# Reading a minibinder's interface with an S-type pyocin domain protein

The starting design is a 63-residue minibinder whose three helices and first connecting loop sit against an S-type pyocin domain-containing protein from Bacteroidota. The structures and binding effects here are all model predictions, so experiments might show something different.

Target sequence: MGDILESGLVKGKFSGRSFDPSKAGGPIQRLDWKSVKIEQRGIEIVKKHLSRFGKSSQNEKAVKRLEDILTGKTNITDYDKRFYTHELREYERYQALGIPDNVNDSKTWENAHSATLEDYQIHETKTPVYHPDTEPTIDDLLNEY

Starting design: MKKEVYELFKEELKEALKKAKKDGRYGSSKELKEVFRKIRKYARENGLDPRKELKELLKEVMK

A model of the two together, with the target as the first chain:
């Protein structure tokens, strides 16, 4: 099924990213992020998945938004829906690949991330996954590195 | 900082930030880590304050 161009890579039809579909944790599906409901269990999974990537002020802020949405402190946006569904689906792909929760492998991420964008028909520039309020400050960046 | 080096670091930093922002990997970006390391190293070798120099470059790129 896949259009294997070179070295087993294909270019994502929606994302434009190159990835190896045989290493993405399963076939591309046709999913929809718009009807999602944020739940405590889902937030716990998102936090677990994100922890493999290390400290990130942007991810911390994005998770804080999910928690505030759950407790009614802020309103859900399309950014939050895309972020939440993306991280949950990406984690499912990691599980299908048998990757332990504490492993950070960039090739795995490139393949799973790209396939997840395709699952939801997302182009990251046109339909950003991160809410603008999650952007790190200069001080955040200086402290993280 | 010499003009040529400043422009090189500015461009590298801009590209690394763009990638990290797109990927949502500000805190674990290998590209950002390497560019920060290069800038800090240059600053130390040239008697400049590494944090100050990096902060000024970030201000320019992120404005």
């Amino acid at each position: 099924m896949g259009d294997i161009l070179e070295s087993g890579l294909v270019k994502g039809k929606f994302s434009g990213r190159s990835f190896d579909p045989s290493k993405a944790g399963g076939p591309i599906q046709r999913l929809d992020w718009k009807s999602v409901k944020i739940e405590q269990r889902g937030i716990e999974i998102v936090k677990k998945h994100l922890s493999r990537f290390g400290k990130s002020s942007q991810n911390e802020k994005a998770v804080k938004r999910l928690e505030d949405i759950l407790t009614g402190k802020t309103n859900i946006t399309d950014y939050d829906k895309r972020f939440y569904t993306h991280e949950l689906r990406e984690y499912e792909r990691y599980q299908a690949l048998g990757i332990p929760d504490n492993v950070n492998d960039s090739k795995t991420w490139e393949n799973a991330h790209s396939a997840t964008l395709e699952d939801y028909q997302i182009h990251e520039t046109k339909t950003p996954v991160y809410h603008p309020d999650t952007e790190p400050t200069i001080d955040d960046l200086l402290n993280e590195y | 900082m010499k003009k040529e080096v400043y422009e090189l670091f500015k461009e590298e930093l801009k590209e690394a930030l763009k990638k990290a922002k797109k990927d949502g990997r500000y805190g674990s970006s290998k590209e950002l880590k390497e560019v920060f390391r290069k800038i800090r190293k240059y600053a130390r070798e040239n008697g400049l304050d590494p944090r100050k120099e990096l902060k000024e470059l970030l201000k320019e790129v992120m404005k």

The binder's second and third helices lie against the target's Ile138, Leu141, Leu142 and terminal Tyr145. Its loop, which includes Arg25 and Tyr26, reaches the target's Gln58, Trp109, Tyr130 and Pro136. From the first helix, Lys21 and Asp23 form salt bridges with target Glu135 and Arg17, respectively.

Each trial changes the template, meaning the best design so far. Residues belong to the binder unless marked as the target's.

## Trial 1

Does changing Lys55 to Arg make the binder less effective?

Prediction: No, it should be about equally effective. Either side chain on this third helix packs against target Leu142. Arginine adds a salt bridge to target Asp139, but this brings no clear benefit, and the starting design remains the template.

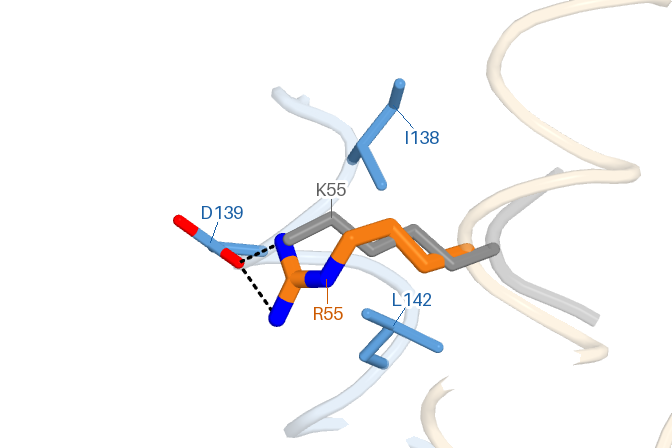
Lys55 to Arg near target Ile138, Asp139 and Leu142, with the old side chain gray, the new one orange and target residues blue. In every panel, a dashed line is a polar contact in that particular model; only those that persist from model to model count as bonds in the text.

## Trial 2

Is binding better after Leu17 to Tyr and Leu58 to Lys?

Prediction: No, it is expected to be far worse. Leu17, in the first helix, grazes target Leu141, while Leu58, in the third, packs against target Ile138 and Leu142. The variant has no reliable placement on the target. A charge on this oily surface is a plausible cause, though the bulkier tyrosine may contribute. The template stays.

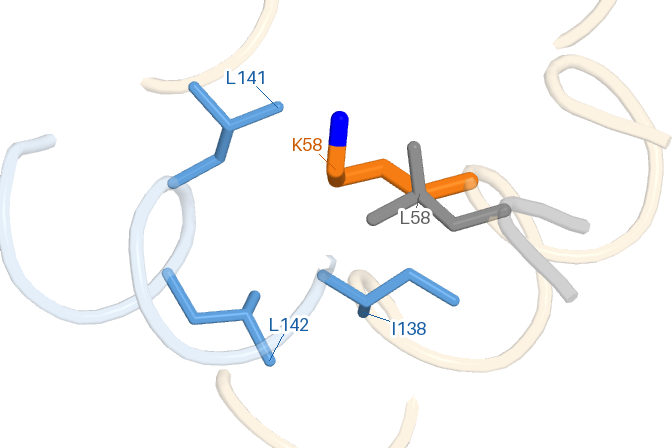
Leu58 to Lys, with target Ile138, Leu141 and Leu142.

## Trial 3

Is the version with Asp23 to Thr, Tyr26 to Phe and Met62 to Phe a better binder than the template?

Prediction: Yes, it is modelled as the better binder and becomes the template. Thr23 rests against target Glu124, giving up aspartate's contacts with target Arg17 and Trp109. Phe26, lacking tyrosine's hydroxyl, still lies against target Gln58 and Pro136 and now touches target Glu135. It and Gly24 both gain backbone hydrogen bonds to target Gln58. Phe62 covers target Ile138 and Leu141, as methionine does. The loop may be better seated, but no single change can take the credit.

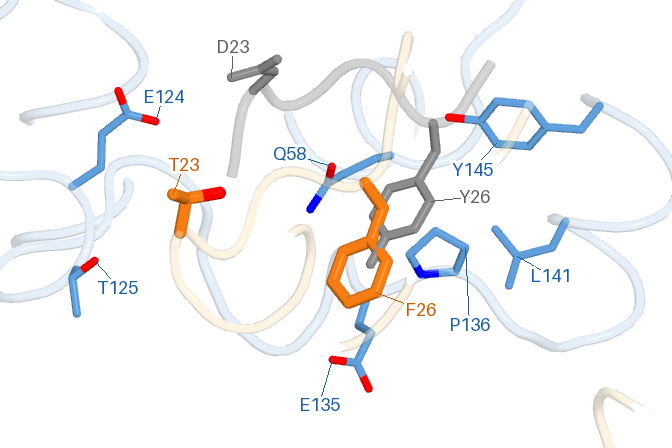
Tyr26 to Phe and Asp23 to Thr, with target Gln58, Glu124, Glu135 and Pro136.

## Trial 4

Would Phe26 to Tyr, Leu32 to Val and Leu58 to Ile hurt the binder's grip?

Prediction: Yes, they would greatly weaken it. Tyr26 leaves the site by target Gln58 and Pro136 for target Trp109, and neighboring loop contacts disappear. Val32 still meets target Tyr145, and Ile58 keeps leucine's partners. The disturbed loop is the likeliest explanation, and the template is kept.

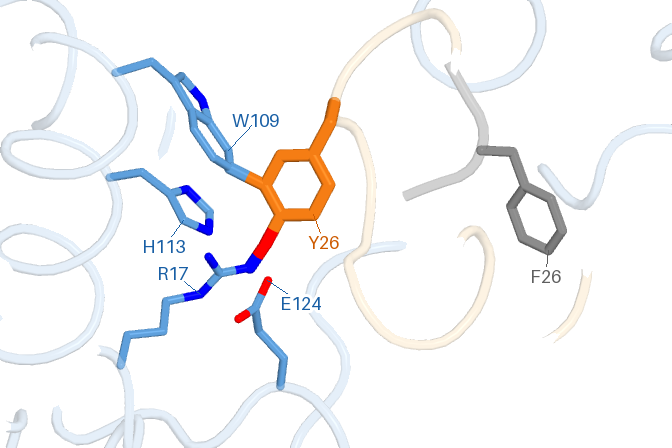
Phe26 to Tyr, with the old binder laid onto the new pose, near target Arg17, Trp109, His113 and Glu124.

## Trial 5

Do Thr23 to Tyr, Gly24 to Phe and Gly27 to Tyr make the binder less effective?

Prediction: Yes, it should be much less effective. Phe24 finds target His113 and Tyr130, Tyr23 makes a backbone hydrogen bond to target Arg17, and Tyr27 only brushes target Tyr145. Meanwhile the binder shifts, and positions 24 and 26 lose their hold on target Gln58. The loop may lack room for these rings or need glycine's flexibility. None is kept.

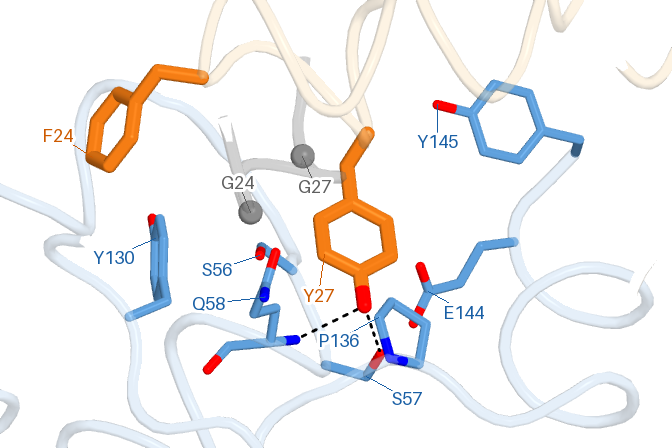
Gly27 to Tyr and Gly24 to Phe, with target Gln58, Tyr130 and Tyr145.

## Trial 6

Is binding better after Phe26 to Ala and Ser28 to Asp, or not?

Prediction: It is not; computed binding is worse. Ala26 merely grazes target Phe53, with none of the ring's packing against target Gln58, Glu135 and Pro136. Asp28 loses serine's backbone hydrogen bond to target Tyr145 and finds no steady partner. A new salt bridge from Arg51 to target Asp139 apparently cannot compensate, so the template stands.

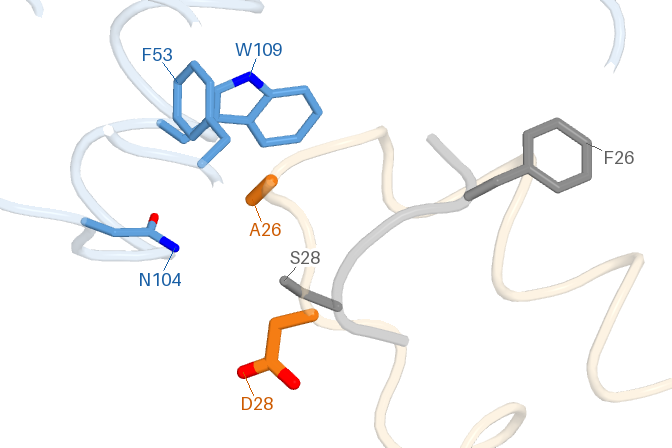
Phe26 to Ala and Ser28 to Asp, with the old binder laid onto the new pose, near target Phe53, Asn104 and Trp109.

## Trial 7

Is the version with Lys21 to His, Phe26 to Tyr and Phe36 to Val a better binder?

Prediction: No, it is modelled as a far poorer one. Histidine, shorter and mostly uncharged, loses lysine's salt bridge to target Glu135. Val36, in the second helix, keeps target Tyr145 but no longer reaches target Leu141. Tyr26 stays in its site and hydrogen-bonds to target Glu135, so the other changes may bear much of the cost. All are dropped.

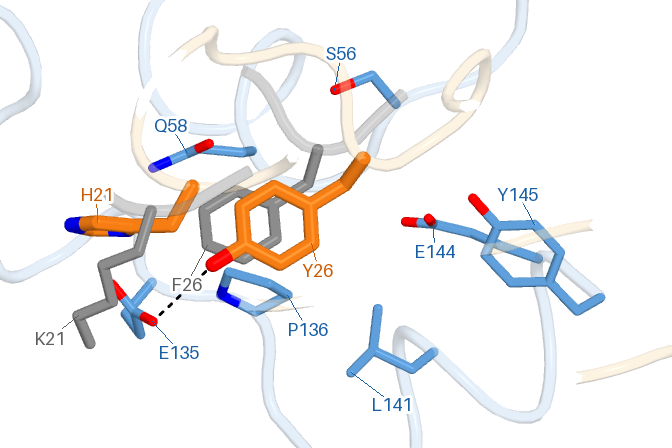
Phe26 to Tyr and Lys21 to His, with the old binder laid onto the new pose, near target Gln58, Glu135 and Pro136.

## Trial 8

Would Leu17 to Lys and Phe62 to Leu hurt the binder's grip?

Prediction: Yes, binding would be expected to weaken sharply. Lys17 loses leucine's light touch on target Leu141, and the smaller Leu62 retains only target Ile138. The loop's backbone hydrogen bonds to target Gln58 also vanish, suggesting that these hydrophobic residues help position it. The template is unchanged.

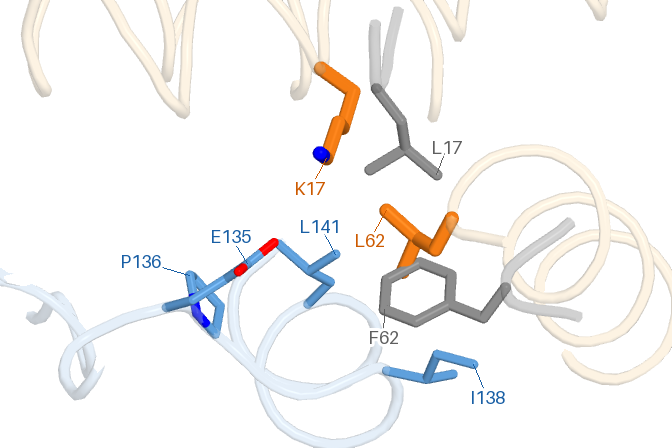
Phe62 to Leu and Leu17 to Lys, with target Pro136, Ile138 and Leu141.

## Trial 9

Do Ser28 to Leu and Lys59 to Gln make the binder less effective?

Prediction: Yes, it should be less effective. Leu28 reaches target Trp109, and Gln59 packs more closely against target Ile138 than lysine does. However, positions 28 and 29 lose their backbone hydrogen bonds to target Tyr145, and Lys55 loses the salt bridge it makes to target Asp139 in this template. The added packing seems not to repay these losses, and neither change is kept.

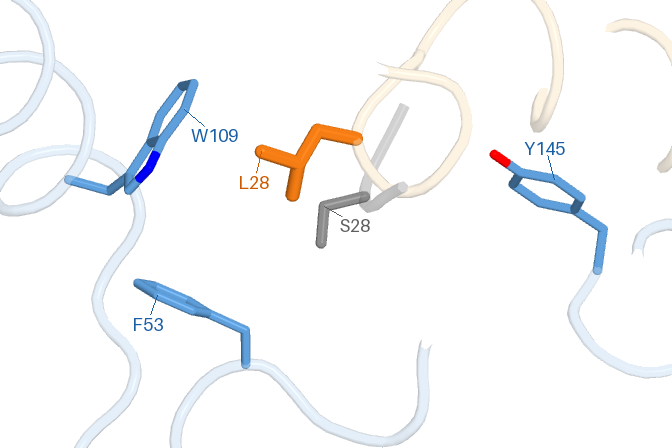
Ser28 to Leu, with target Phe53, Trp109 and Tyr145.

## Trial 10

Is binding better after Phe26 to Leu and Leu54 to Phe?

Prediction: No, it is computed to be far worse. Leu26 holds target Pro136 and Tyr145 but lets go of target Gln58 and Glu135. Phe54, in the third helix, meets target Leu142 just as leucine does. The binder shifts and its loop changes partners, perhaps because leucine cannot replace a flat ring, or because Phe54 needs more room. The template stays.

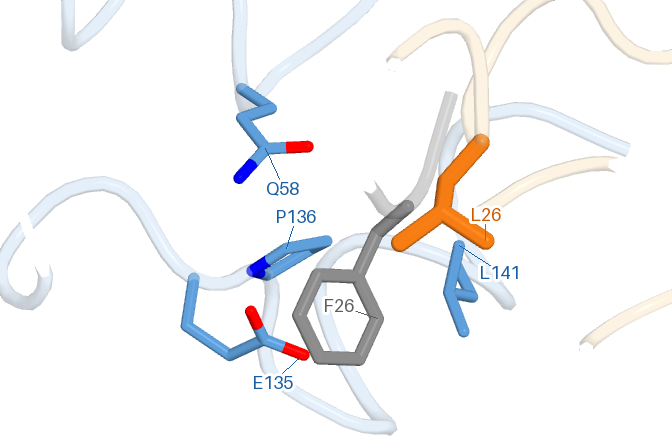
Phe26 to Leu, with target Gln58, Glu135, Pro136 and Leu141.

## Trial 11

Is the version with Phe36 to Leu and Lys55 to Arg a better binder?

Prediction: No, it is modelled as a poorer one and is set aside. Arg55 preserves lysine's contacts. Leu36 loses target Leu141, while Ser28, Ser29 and Leu32 lose target Tyr145. Since Arg55 alone makes little difference in the starting design, suspicion falls on the smaller side chain at 36.

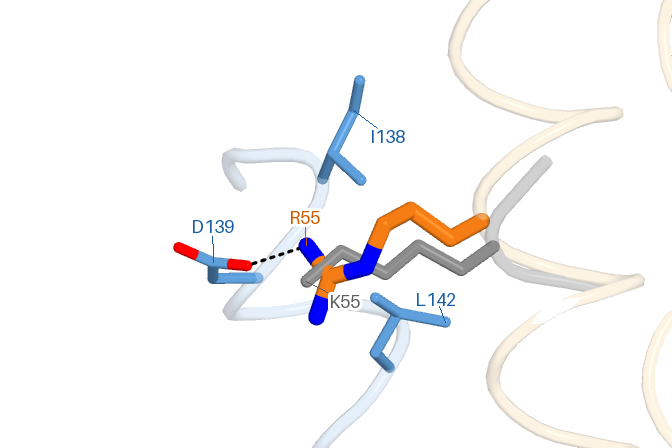
Lys55 to Arg, with target Ile138, Asp139 and Leu142.

## Trial 12

Would Arg25 to Ser and Phe26 to Tyr hurt the binder's grip?

Prediction: Yes, they would be expected to weaken it greatly. Arg25 lies against target Trp109 and Tyr130 and hydrogen-bonds to the latter; serine makes none of these contacts. Tyr26 keeps target Pro136 and Tyr145 but loses target Gln58 and Glu135. Arginine's long, flat-tipped side chain probably suits the aromatic surface, though the changes cannot be separated. The template stands.

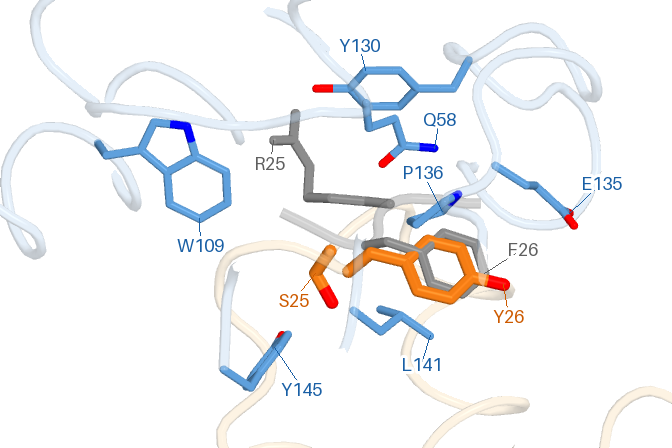
Phe26 to Tyr and Arg25 to Ser, with target Gln58, Trp109, Tyr130 and Pro136.

## Trial 13

Do Phe26 to Asn, Arg51 to Gln and Leu58 to Asp make the binder less effective?

Prediction: Yes, it should be far less effective. No dependable complex emerges, so the new contacts are unknown. The changes remove the loop's ring, shorten an arginine that reaches target Leu142 and Asn143, and put a charge where leucine meets target Ile138 and Leu142. Any of these could be costly, and none is kept.

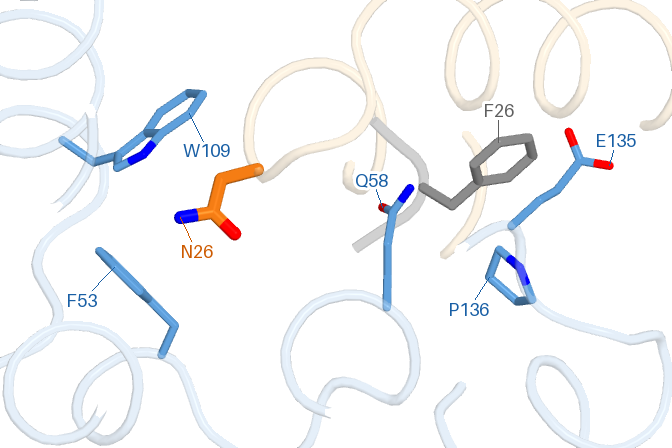
Phe26 to Asn, with the variant laid onto the earlier pose, near target Gln58, Glu135 and Pro136.

## Trial 14

Is binding better after Thr23 to Asn, Arg25 to Leu and Phe62 to Leu?

Prediction: No, modelled binding is much worse. Asn23 trades target Glu124 for target Trp109. Leu25 abandons arginine's aromatic partners, making only a backbone hydrogen bond to target Tyr145, and Leu62 scarcely reaches target Ile138 and Leu141. The loop also releases target Gln58. These losses appear to outweigh new contacts elsewhere, and the template remains.

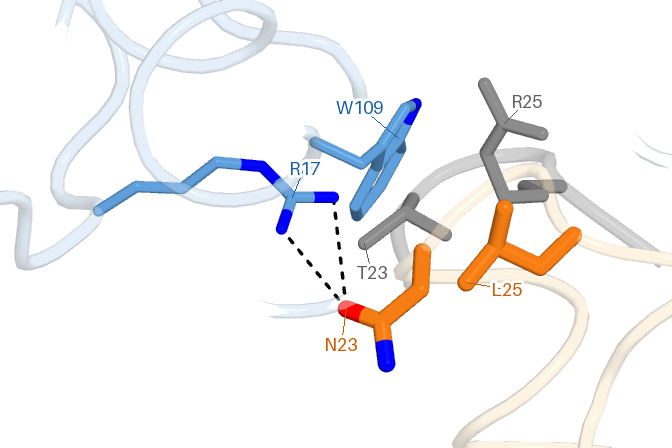
Arg25 to Leu and Thr23 to Asn, with the old binder laid onto the new pose, near target Arg17 and Trp109.

## Trial 15

Is the Ser28 to His version a better binder?

Prediction: Yes, it is modelled as the better binder and becomes the template. Serine offers only a backbone hydrogen bond to target Tyr145. Histidine packs against target Phe53 and Trp109 and hydrogen-bonds to the tryptophan. This lone change earns the credit, probably because its ring offers both a flat face and a polar edge, a combination that aspartate and leucine lack.

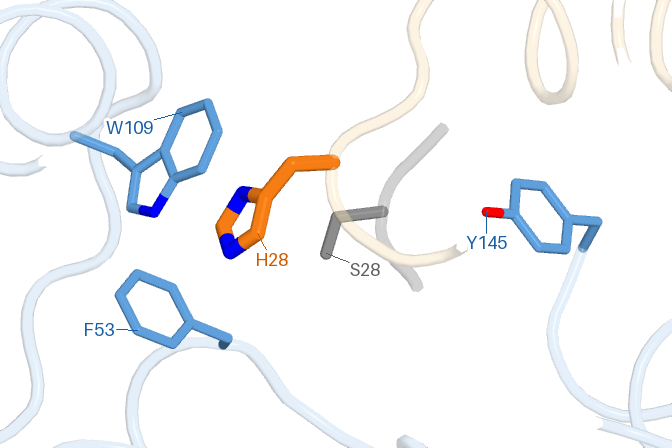
Ser28 to His, with target Phe53, Trp109 and Tyr145.

## Trial 16

Would Lys55 to Arg and Leu58 to Ile hurt the binder's grip?

Prediction: No, they would be expected to improve it, and both enter the template. Arg55 keeps target Asp139 and Leu142, and Ile58 keeps target Ile138 and Leu142. Nearby, Phe36 gains target Leu142 while Phe62 loses target Leu141. The contacts do not clearly explain the gain. Each change also appears in earlier variants that bring no improvement, so context seems to matter.

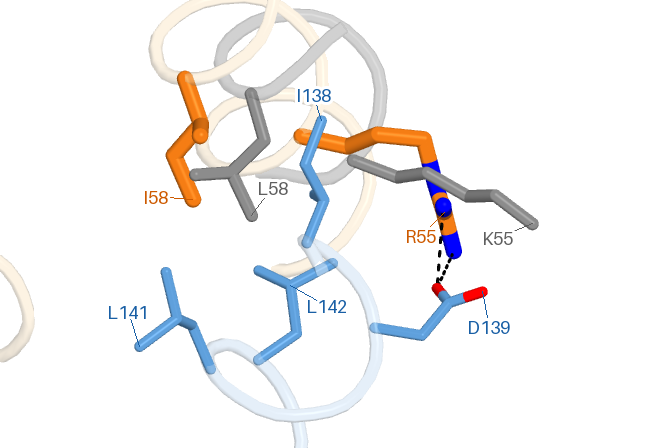
Lys55 to Arg and Leu58 to Ile, with target Ile138, Asp139, Leu141 and Leu142.

## Trial 17

Do Lys21 to Arg, Arg25 to Asp and Gly27 to Ala make the binder less effective?

Prediction: Yes, it should be less effective. Arg21 maintains the salt bridge to target Glu135, and Ala27 adds a backbone hydrogen bond to target Gln58. In this template Arg25 pairs with target Glu124; aspartate instead sets a like charge beside it and loses target Trp109. The charge reversal is the likeliest cause, and the template stays.

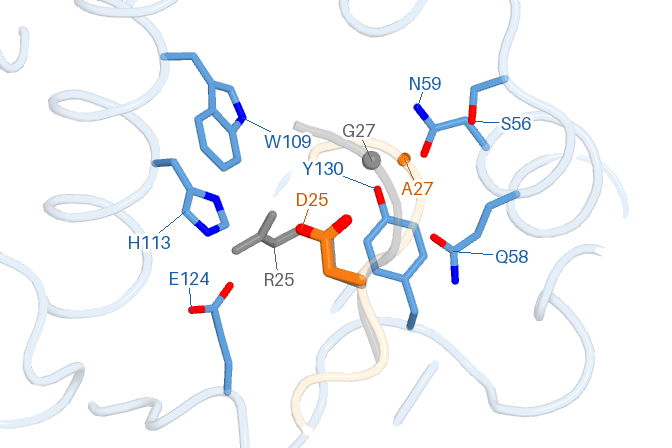
Arg25 to Asp and Gly27 to Ala, with target Gln58, Trp109, Glu124 and Tyr130.

## Trial 18

Is binding better after Lys21 to Arg, Arg25 to Asp and Ile58 to Leu?

Prediction: No, it is computed to be worse. Arg21 still pairs with target Glu135, and Leu58 keeps isoleucine's partners. Asp25 again faces target Glu124 and misses target Trp109, despite a new salt bridge from Lys30 to target Glu110. The repeat adds weight against aspartate, although Arg21 accompanies it both times. Nothing is carried forward.

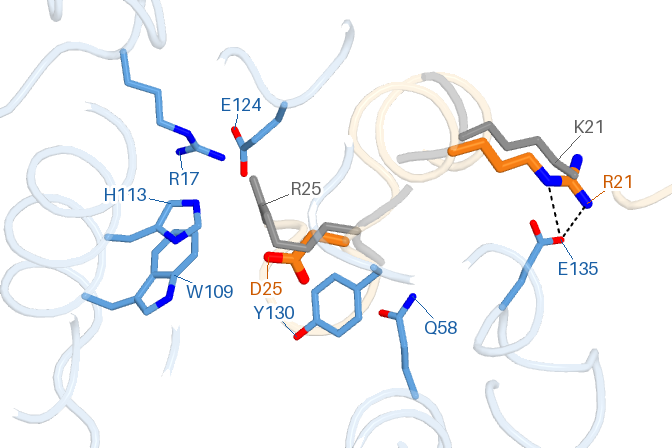
Arg25 to Asp and Lys21 to Arg, with target Trp109, Glu124, Tyr130 and Glu135.

## Trial 19

Is the version with Arg51 to Leu and Leu54 to Trp a better binder?

Prediction: No, it is modelled as a far poorer one, with no trustworthy position on the target. Leucine cannot reproduce Arg51's salt bridge to target Asp139 or its hydrogen bond to target Asn143. Tryptophan may also be too large where Leu54 meets target Leu142. The template is retained.

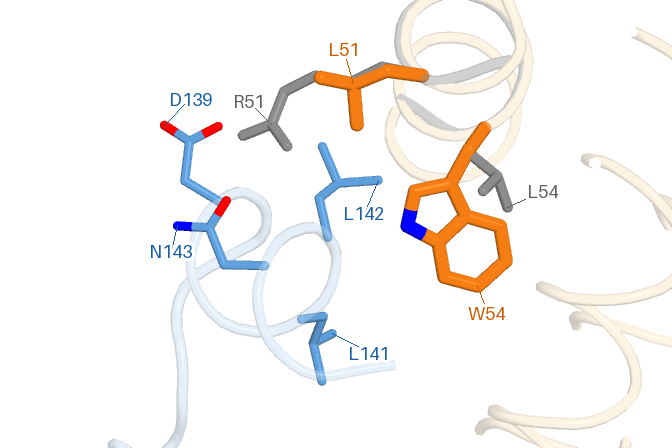
Arg51 to Leu and Leu54 to Trp, with the variant laid onto the earlier pose, near target Asp139, Leu142 and Asn143.

## What this target wants from a binder

The best design comes from Trial 16 and carries Asp23 to Thr, Tyr26 to Phe, Ser28 to His, Lys55 to Arg, Leu58 to Ile and Met62 to Phe. It is predicted to bind far better than the starting design, and its interface is modelled with confidence.

Final design: MKKEVYELFKEELKEALKKAKKTGRFGHSKELKEVFRKIRKYARENGLDPRKELRELIKEVFK

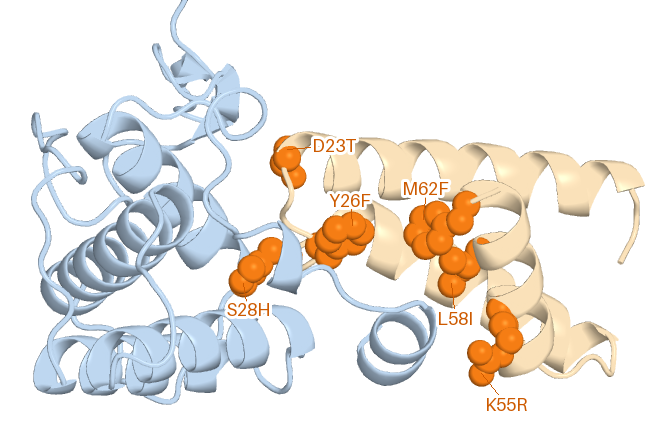
The whole final complex, with the target pale blue, the binder pale orange and side chains that differ from the start as orange spheres.

In the loop, the predictions favor Phe26 against target Glu135, Pro136 and Leu141, and His28 against target Phe53 and Trp109. They also favor a long, positive Arg25 that reaches target Trp109, Tyr130 and Glu124. Glycines at 24 and 27 seem to suit a backbone that hydrogen-bonds to target Gln58 and Tyr145.

Along the helices, they favor hydrophobic side chains over target Ile138, Leu141, Leu142 and Tyr145: rings at 36 and 62, leucine at 32 and 54, and a branched aliphatic residue at 58. Around that patch, positive residues at 21, 51 and 55 meet target Glu135 and Asp139.

Most of this evidence comes from combined changes. With that caution, the predictions argue against charges at 58, an acid at 25, smaller side chains at 26, 36 or 62, and bulky rings at 24, 27 or 54.